The target is a single-stranded DNA-binding protein from Bacteroidales.

Target sequence: MKKFENTFAVSGFVGRDAEIRQFANTSVARFSMAVGRTEKSGDESTRISAFMNIEAWRKNEKAESFDILTKGSLITVEGHFKPEEWTDADGVKHNRVILVATRFYPTADKEQKAEKQEKES

Starting binder: GIERLIRRLYRIYSLDELQQKVYRIHLRIEDLINEAFYYGLGNNGRPLSPRLRRLRDEVMRIAEIREQRTMRLVRRVYREAEAARAAA

Predicted complex (target, then binder):
């Protein structure tokens, strides 16, 4: 069976505490992350970043996982893009992309490479 | 009216699913309001003047009130439909 790819992974700081809504069986958390890249041009490098809005869905009994989605937390998000199209009452077509988090967790620091090299020697 | 439409939708959707749909529509409305105030009035993403910020906040509050009313209606019709099934 062949799958088409639709995934993203980003790490960054949460911009504000998540807004949480609870429905009959499901809860949603909406939050923002500072997402960016360092880009180089010759000997110069610049950090380009912006806040991106992300949503996560959990069953109500698992909504405790949203507790890490607080301002200033450094997290990693893995998820997919959800395309959305609609036409409003004036006939104007809208097209947007929703970033849906499937997994999210605190970002771990990298392992020390010196320790790994000692183990291999 | 709208109550009969909601009752028909419960043949297809759960309460949870319909609540999610109401919320999604509200989020689209929020996006349109923000786009109009921050970009469509020539503001180009800059902070709003205090007067425009107050107006934007009032329009947003109206949208929030409408979403809350819709959500209450959806829950009420659900409870009524479940009560009718139990009595039959």
């Amino acid at each position: 069976m062949k799958k088409f790819e639709n995934t993203f992974a980003v790490s960054g700081f949460v911009g504000r505490d998540a807004e949480i809504r609870q429905f009959a069986n499901t809860s949603v958390a909406r939050f923002s992350m500072a997402v960016g890249r360092t880009e180089k041009s010759g000997d110069e490098s610049t950090r380009i970043s912006a806040f991106m809005n992300i949503e996560a869905w959990r069953k109500n009994e698992k909504a405790e996982s949203f507790d890490i989605l607080t301002k200033g937390s450094l997290i990693t998000v893995e998820g997919h893009f959800k395309p959305e199209e609609w036409t409003d009452a004036d006939g104007v077509k809208h097209n947007r992309v929703i970033l849906v988090a499937t997994r999210f967790y605190p970002t771990a620091d990298k392992e020390q490479k010196a320790e790994k090299q000692e183990k291999e020697s | 009216g709208i109550e009969r439409l909601i009752r028909r939708l419960y043949r297809i959707y759960s309460l949870d699913e319909l609540q999610q749909k109401v919320y999604r529509i509200h989020l689209r409305i929020e996006d349109l309001i923000n786009e109009a105030f921050y970009y469509g009035l020539g503001n180009n993403g800059r902070p709003l003047s205090p007067r425009l910020r107050r107006l934007r906040d009032e329009v947003m509050r109206i949208a929030e009130i409408r979403e809350q009313r819709t959500m209450r209606l959806v829950r009420r019709v659900y409870r009524e439909a479940e009560a009718a099934r139990a009595a039959a």

Every structure here is computed rather than measured, and so is every verdict on whether a mutation strengthens binding, weakens it or leaves it alone.

We begin with L15->F + D16->A + L32->H, all in the binder's second helix. L15 rests on target A24, D16 hydrogen-bonds to the target's backbone from A24 to T26, and L32 grazes target H94. The variant scores far below the starting design, which remains our template. It has no reliable pose, perhaps because alanine cannot make the aspartate's hydrogen bonds.

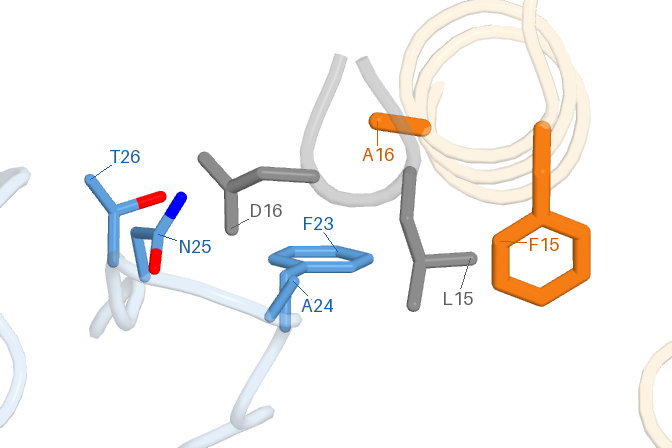
D16->A and L15->F beside target F23, A24, N25 and T26, with old side chains gray, new ones orange and target residues blue. Each close-up shows one of several predicted models, with close polar atoms joined by dashes; the text goes by what most predictions agree on, which may be fewer bonds.

Next, consider Q20->N + L27->F + L32->F. Q20 lies against the target's aromatic F23 and W57, L27 against target R30, and L32 near target H94. Predicted affinity falls sharply, and the model cannot place the binder with confidence. Asparagine may be too short to reach the rings, or the phenylalanines too bulky.

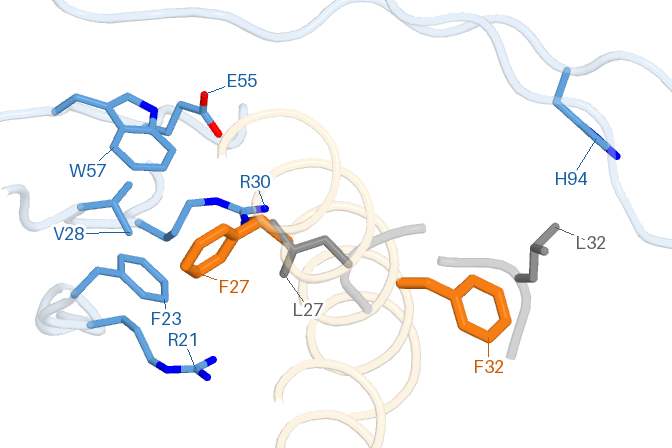
L27->F and L32->F with target R30, W57 and H94.

In Y23->D + R28->K + E30->R, the tyrosine starts out among target R21, F23, V28 and R30. R28 pairs with target E84 and leans on W86, while E30 just brushes target R30. This variant lands far below the template, without a dependable pose. A small, charged aspartate is probably a poor replacement for a ring covering so much surface.

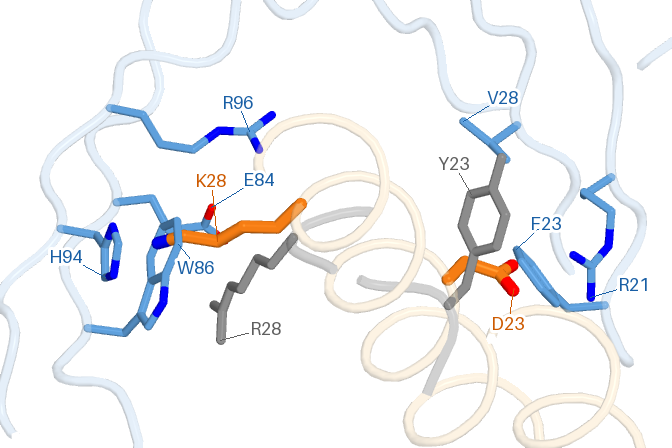
Y23->D and R28->K, overlaid on the template's pose, with target R21, F23, E84 and W86.

Now take Q19->E + L27->T + L32->E. Q19 touches target F23 and hydrogen-bonds to the backbone of A24; the leucines sit by target R30 and H94. Predicted affinity rises, and this becomes the template.

E19 and T27 keep their predecessors' contacts, and E32 grazes target W86. Binder Y23 trades target R30 for W57, and binder D31 gains a salt bridge to that R30. Added negative charge may suit this arginine-rich surface, although binder E30 now sits near the target's own E19. We cannot credit any one mutation.

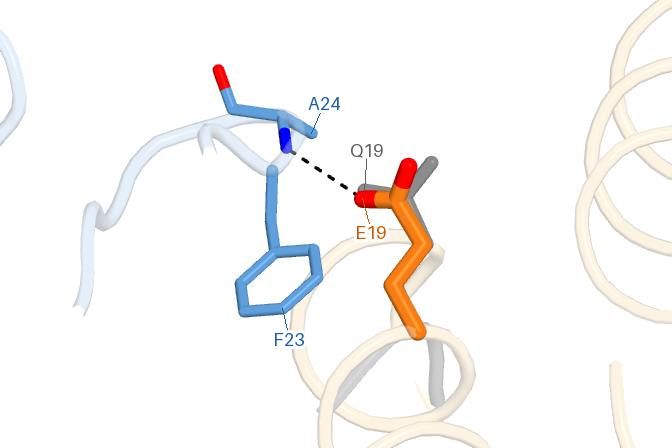
Q19->E beside target F23 and A24.

With E19->Q + Y23->L, we restore the glutamine by target F23 and A24 and replace the ring touching target R21, F23, V28 and W57. The result scores far below the template and has no convincing pose. Since glutamine was compatible with the starting interface, suspicion falls on leucine, which lacks tyrosine's broad, flat face.

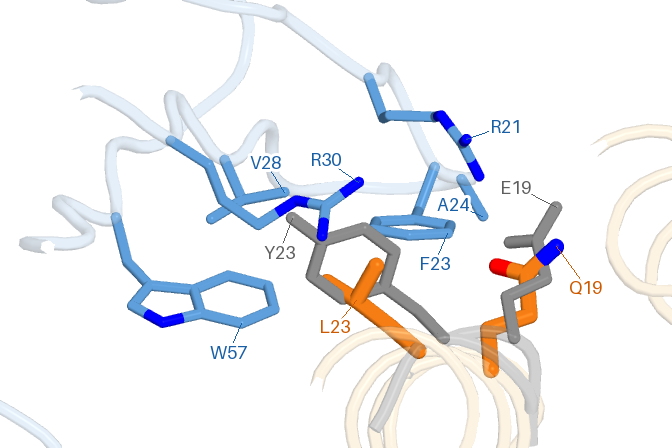
Y23->L and E19->Q with target R21, F23, A24, V28 and W57.

E19->G + Q20->E + R24->K changes both of those neighbors of target F23 at positions 19 and 20, along with an arginine that bridges to target E55 and E84 and packs on I98. Predicted affinity falls a long way. G19 hardly reaches target F23 and loses the hydrogen bond, while E20 still meets the target's rings. K24 touches target E84 but forms neither salt bridge, suggesting that charge cannot substitute for arginine's reach and forked tip.

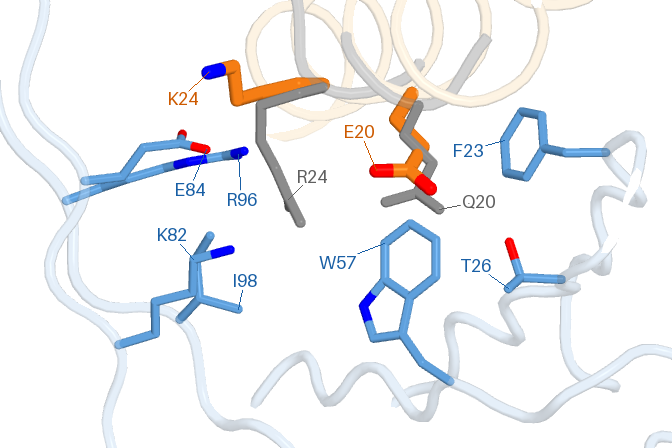
R24->K and Q20->E with target F23, W57, E84 and I98.

What about E19->P + Q20->L + Y23->F? All three original residues touch target F23, and Q20 and Y23 also share target W57. The variant scores far below the template. L20 keeps its packing, but P19 lacks the bond to target A24 and the new phenylalanine loses target W57. Binder L15 and D16 also shed contacts with the target's loop, so proline may be distorting the helix.

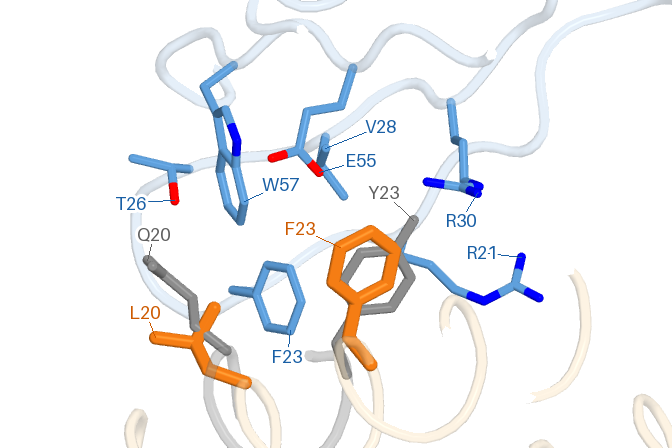
Y23->F and Q20->L with target R21, F23, V28 and W57.

We turn to Q20->R + T27->L + V74->I. Q20 lies on target F23 and W57, T27 on target R30, and V74, in the third helix, has no steady partner. Predicted affinity is essentially unchanged, so we keep the template. R20 and L27 preserve the packing, and I74 remains without a partner. Arginine's long side chain can plausibly lie along the rings much as glutamine does.

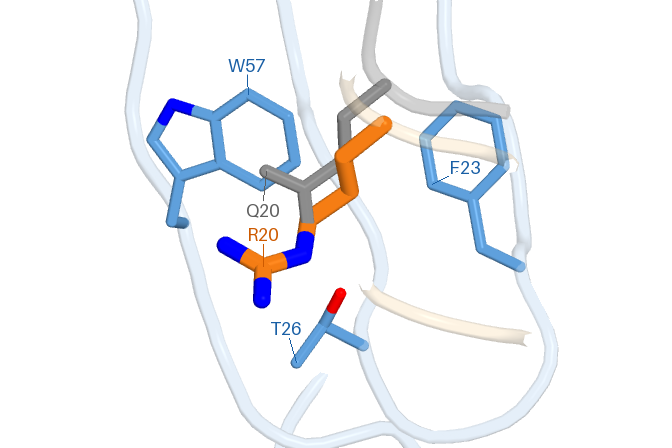
Q20->R beside target F23, T26 and W57.

E19->R + Q20->N + R28->K alters the contacts with target F23, A24 and W57, plus the arginine on target E84 and W86. Here predicted affinity falls steeply, and no trustworthy pose emerges. N20 and K28 have each appeared in an earlier variant with that fate, but always in company, so the cause stays open.

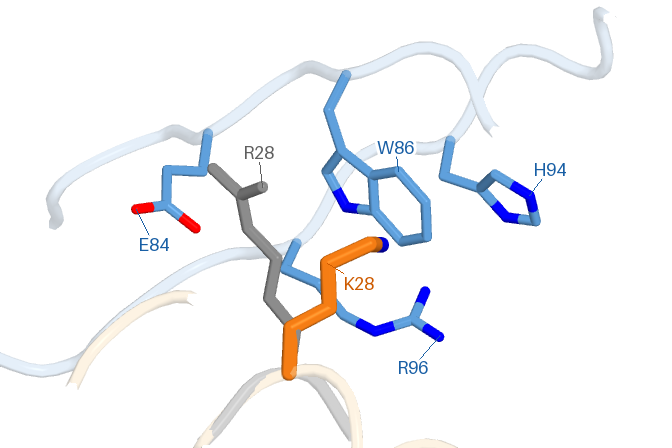
R28->K, overlaid on the template's pose, with target E84, W86 and R96.

In L15->K + E19->Q + R28->H, the first two positions face target A24, and R28 again starts on target E84 and W86. The variant scores below the template. K15 and Q19 retain the old contacts, while H28 packs against target W86 and R96 but loses the salt bridge to E84. That missing charge pair is a reasonable explanation, though not an isolated one.

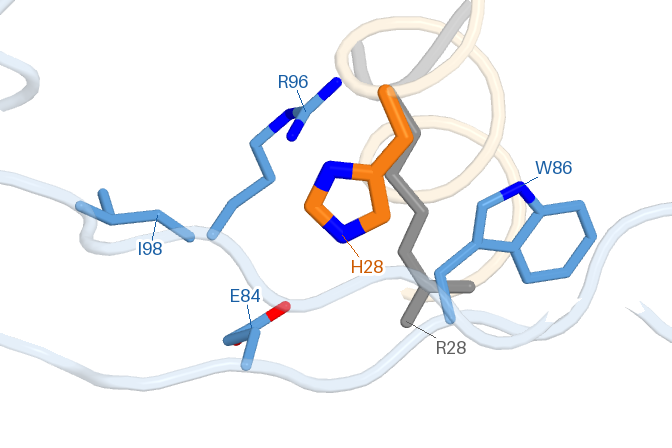
R28->H with target E84, W86 and R96.

D16->K + E19->Y replaces two acids that hydrogen-bond to the target's backbone around A24. Down goes predicted affinity, by a wide margin, and the pose becomes uncertain. Lysine cannot accept hydrogen bonds as aspartate does, and tyrosine may be too large beside the loop.

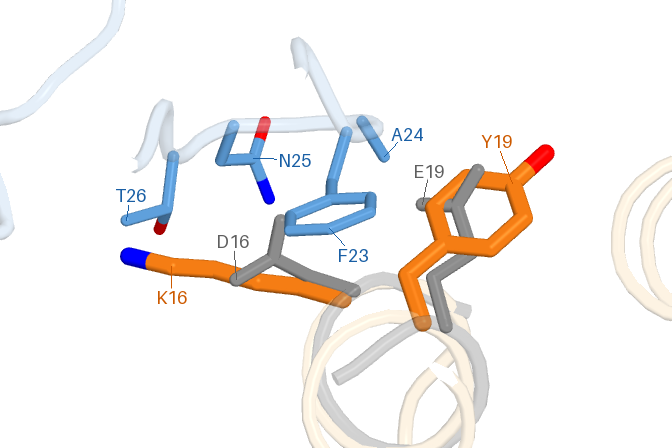
D16->K and E19->Y, overlaid on the template's pose, with target F23, A24, N25 and T26.

Y23->L + E67->D involves two partners of target R21: the tyrosine packs on it, and E67 forms a salt bridge from the third helix. This pair scores far below the template, with no credible placement. Both variants carrying L23 have now lost their pose, which points toward the ring, though a shorter acid could contribute.

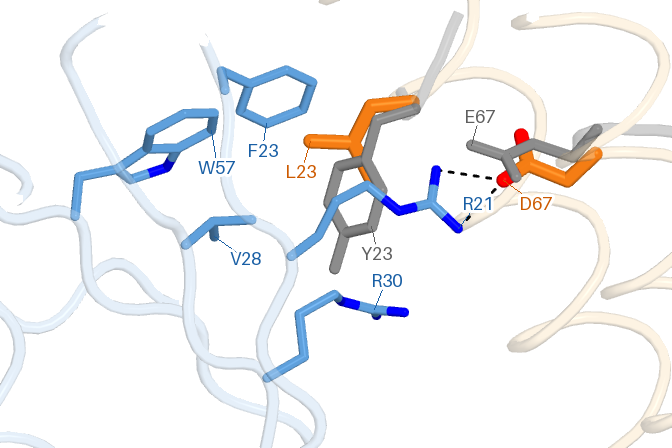
Y23->L and E67->D with target R21, F23, V28 and W57.

Then comes T27->L + T70->L, where T27 touches target R30 and T70 has no lasting contact. The variant scores level with the template, which we retain. L27 still packs on target R30, L70 finds no partner, and binder Y23 shifts from target W57 back to R30. Leucine has now been tolerated twice at 27, so threonine probably does not explain the earlier gain by itself.

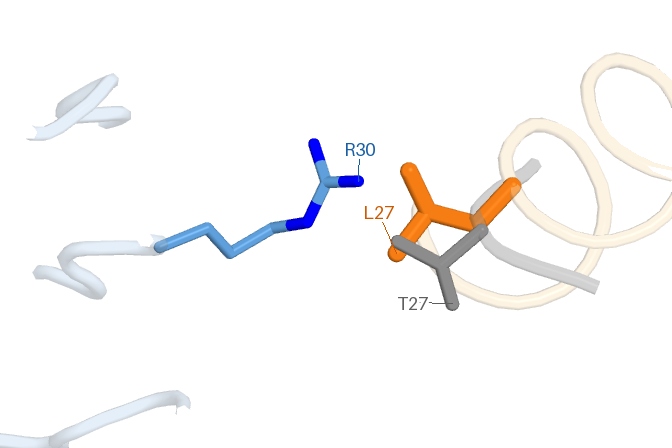
T27->L beside target R30.

E58->R + E67->Y changes two glutamates in the third helix, one without a steady partner and one paired with target R21. The variant scores above the template and takes its place.

R58 has no steady contact either, while Y67 packs against target R21. That arginine gains a salt bridge from binder E30, and binder Q20 gains a hydrogen bond to target T26. Arginine's flat tip suits an aromatic neighbor, so R21 may now enjoy both a ring and a countercharge. An indirect contribution from R58 remains possible.

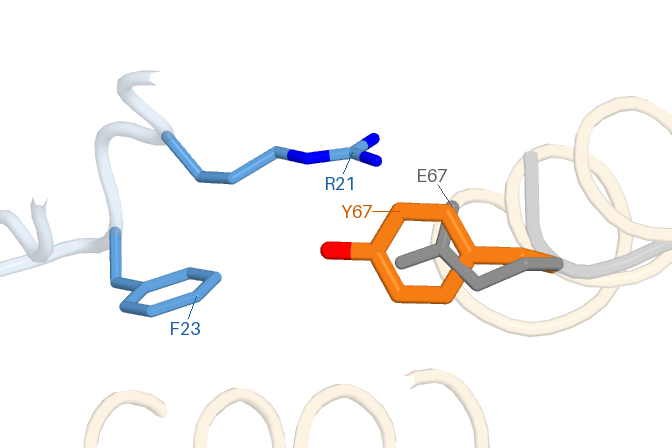
E67->Y beside target R21 and F23.

On this template we try D16->S + R24->Y + E64->A. D16 holds the target's loop, R24 bridges to target E55 and E84, and E64 pairs with target R21. Predicted affinity falls heavily. Y24 hydrogen-bonds to target E55, W57 and K82, but the salt bridges are gone, and S16 and A64 make no steady contacts. Apparently the new bonds cannot repay those losses.

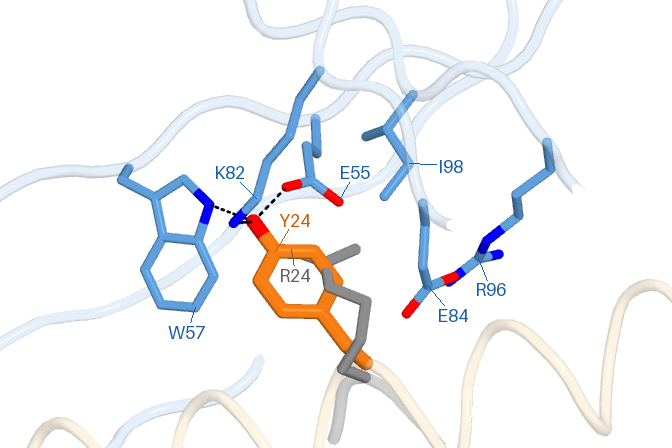
R24->Y with target E55, W57, K82 and E84.

D16->F + R24->L + R75->Q revisits the same loop contact and salt bridges, along with an arginine that skims target Q22 and F23. It too scores far below the template. F16 packs on target T26 and W57, L24 touches target E84, and Q75 stays marginal. Hydrophobic contact seems a poor exchange for the lost hydrogen bonds and charge pairs.

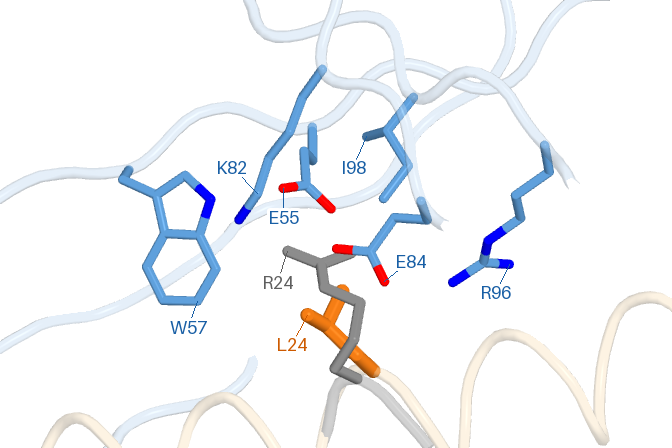
R24->L with target E55, E84, R96 and I98.

In L15->Y + E64->M, the leucine starts on target A24, and the glutamate sits near target E19 while pairing with R21. We see a large fall in predicted affinity. Neither replacement holds a steady contact, and binder D16 loses its backbone bonds to target N25 and T26. The bulky tyrosine may unsettle the loop contact, while methionine gives up a salt bridge.

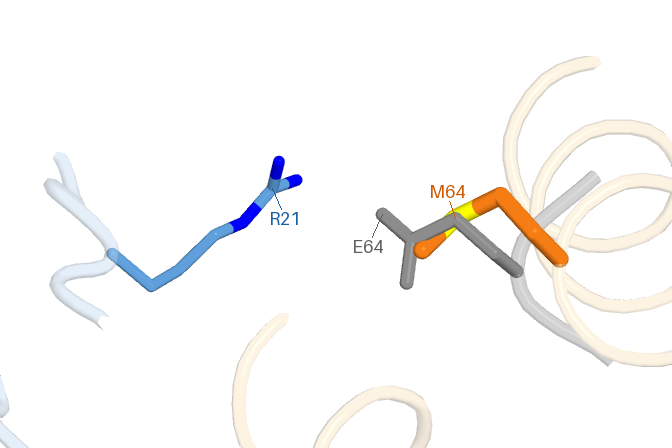
E64->M beside target R21.

E19->K + Y67->L + R75->S replaces the acid by target F23 and A24, the ring on target R21, and a light contact with target Q22 and F23. The variant ends up far below the template, with no reliable pose. Reversing the charge at 19 and removing the ring are both plausible causes.

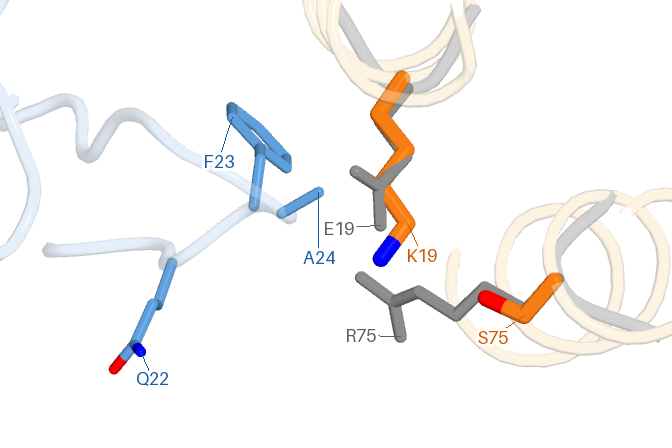
E19->K and R75->S, overlaid on the template's pose, with target Q22, F23 and A24.

Now consider E19->H + D31->S. Binder E19 bonds to the backbone of target A24, and D31 forms salt bridges with target R30 and R96. Predicted affinity falls markedly. H19 keeps target F23 but loses the hydrogen bond, and S31 offers only a hydrogen bond to target R96. Binder L15 and D16 also lose loop contacts, so the helix probably loosens at both ends of the interface.

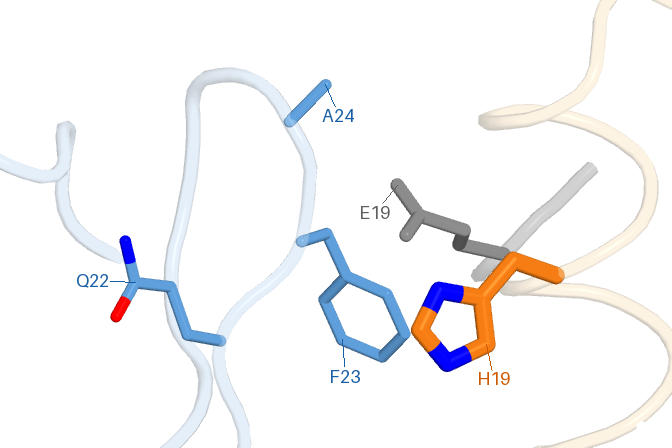
E19->H with target Q22, F23 and A24.

The best design overall therefore carries Q19->E + L27->T + L32->E + E58->R + E67->Y. It scores above the start, and its interface is predicted with confidence.

Final binder: GIERLIRRLYRIYSLDELEQKVYRIHTRIEDEINEAFYYGLGNNGRPLSPRLRRLRDRVMRIAEIRYQRTMRLVRRVYREAEAARAAA

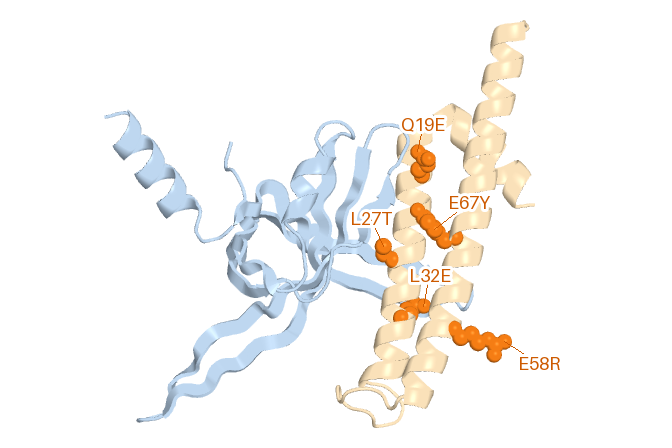
The whole final complex, with the target pale blue, the binder pale orange and side chains that differ from the start as orange spheres.

So what does this target want? Since mutations always came in groups, the preferences are inferences. Along the binder's second helix, the predictions favor hydrogen-bond acceptors, D16 and E19, against the target's A24 to T26 loop, with leucine alongside at 15. They favor a long polar side chain at 20, glutamine or arginine, and tyrosine at 23, against target F23 and W57. Charges should complement the surface: arginines at 24 and 28 for target E55 and E84, and aspartate at 31 for target R30 and R96. Position 27 accepts threonine or leucine. Around target R21, the favored arrangement is tyrosine at 67 with acids at 30 and 64.

The predictions argue against losing the loop's hydrogen bonds, crowding that loop with rings, shrinking Y23, or trading salt bridges for neutral contacts. Even lysine appears a poor stand-in for the arginines at 24 and 28.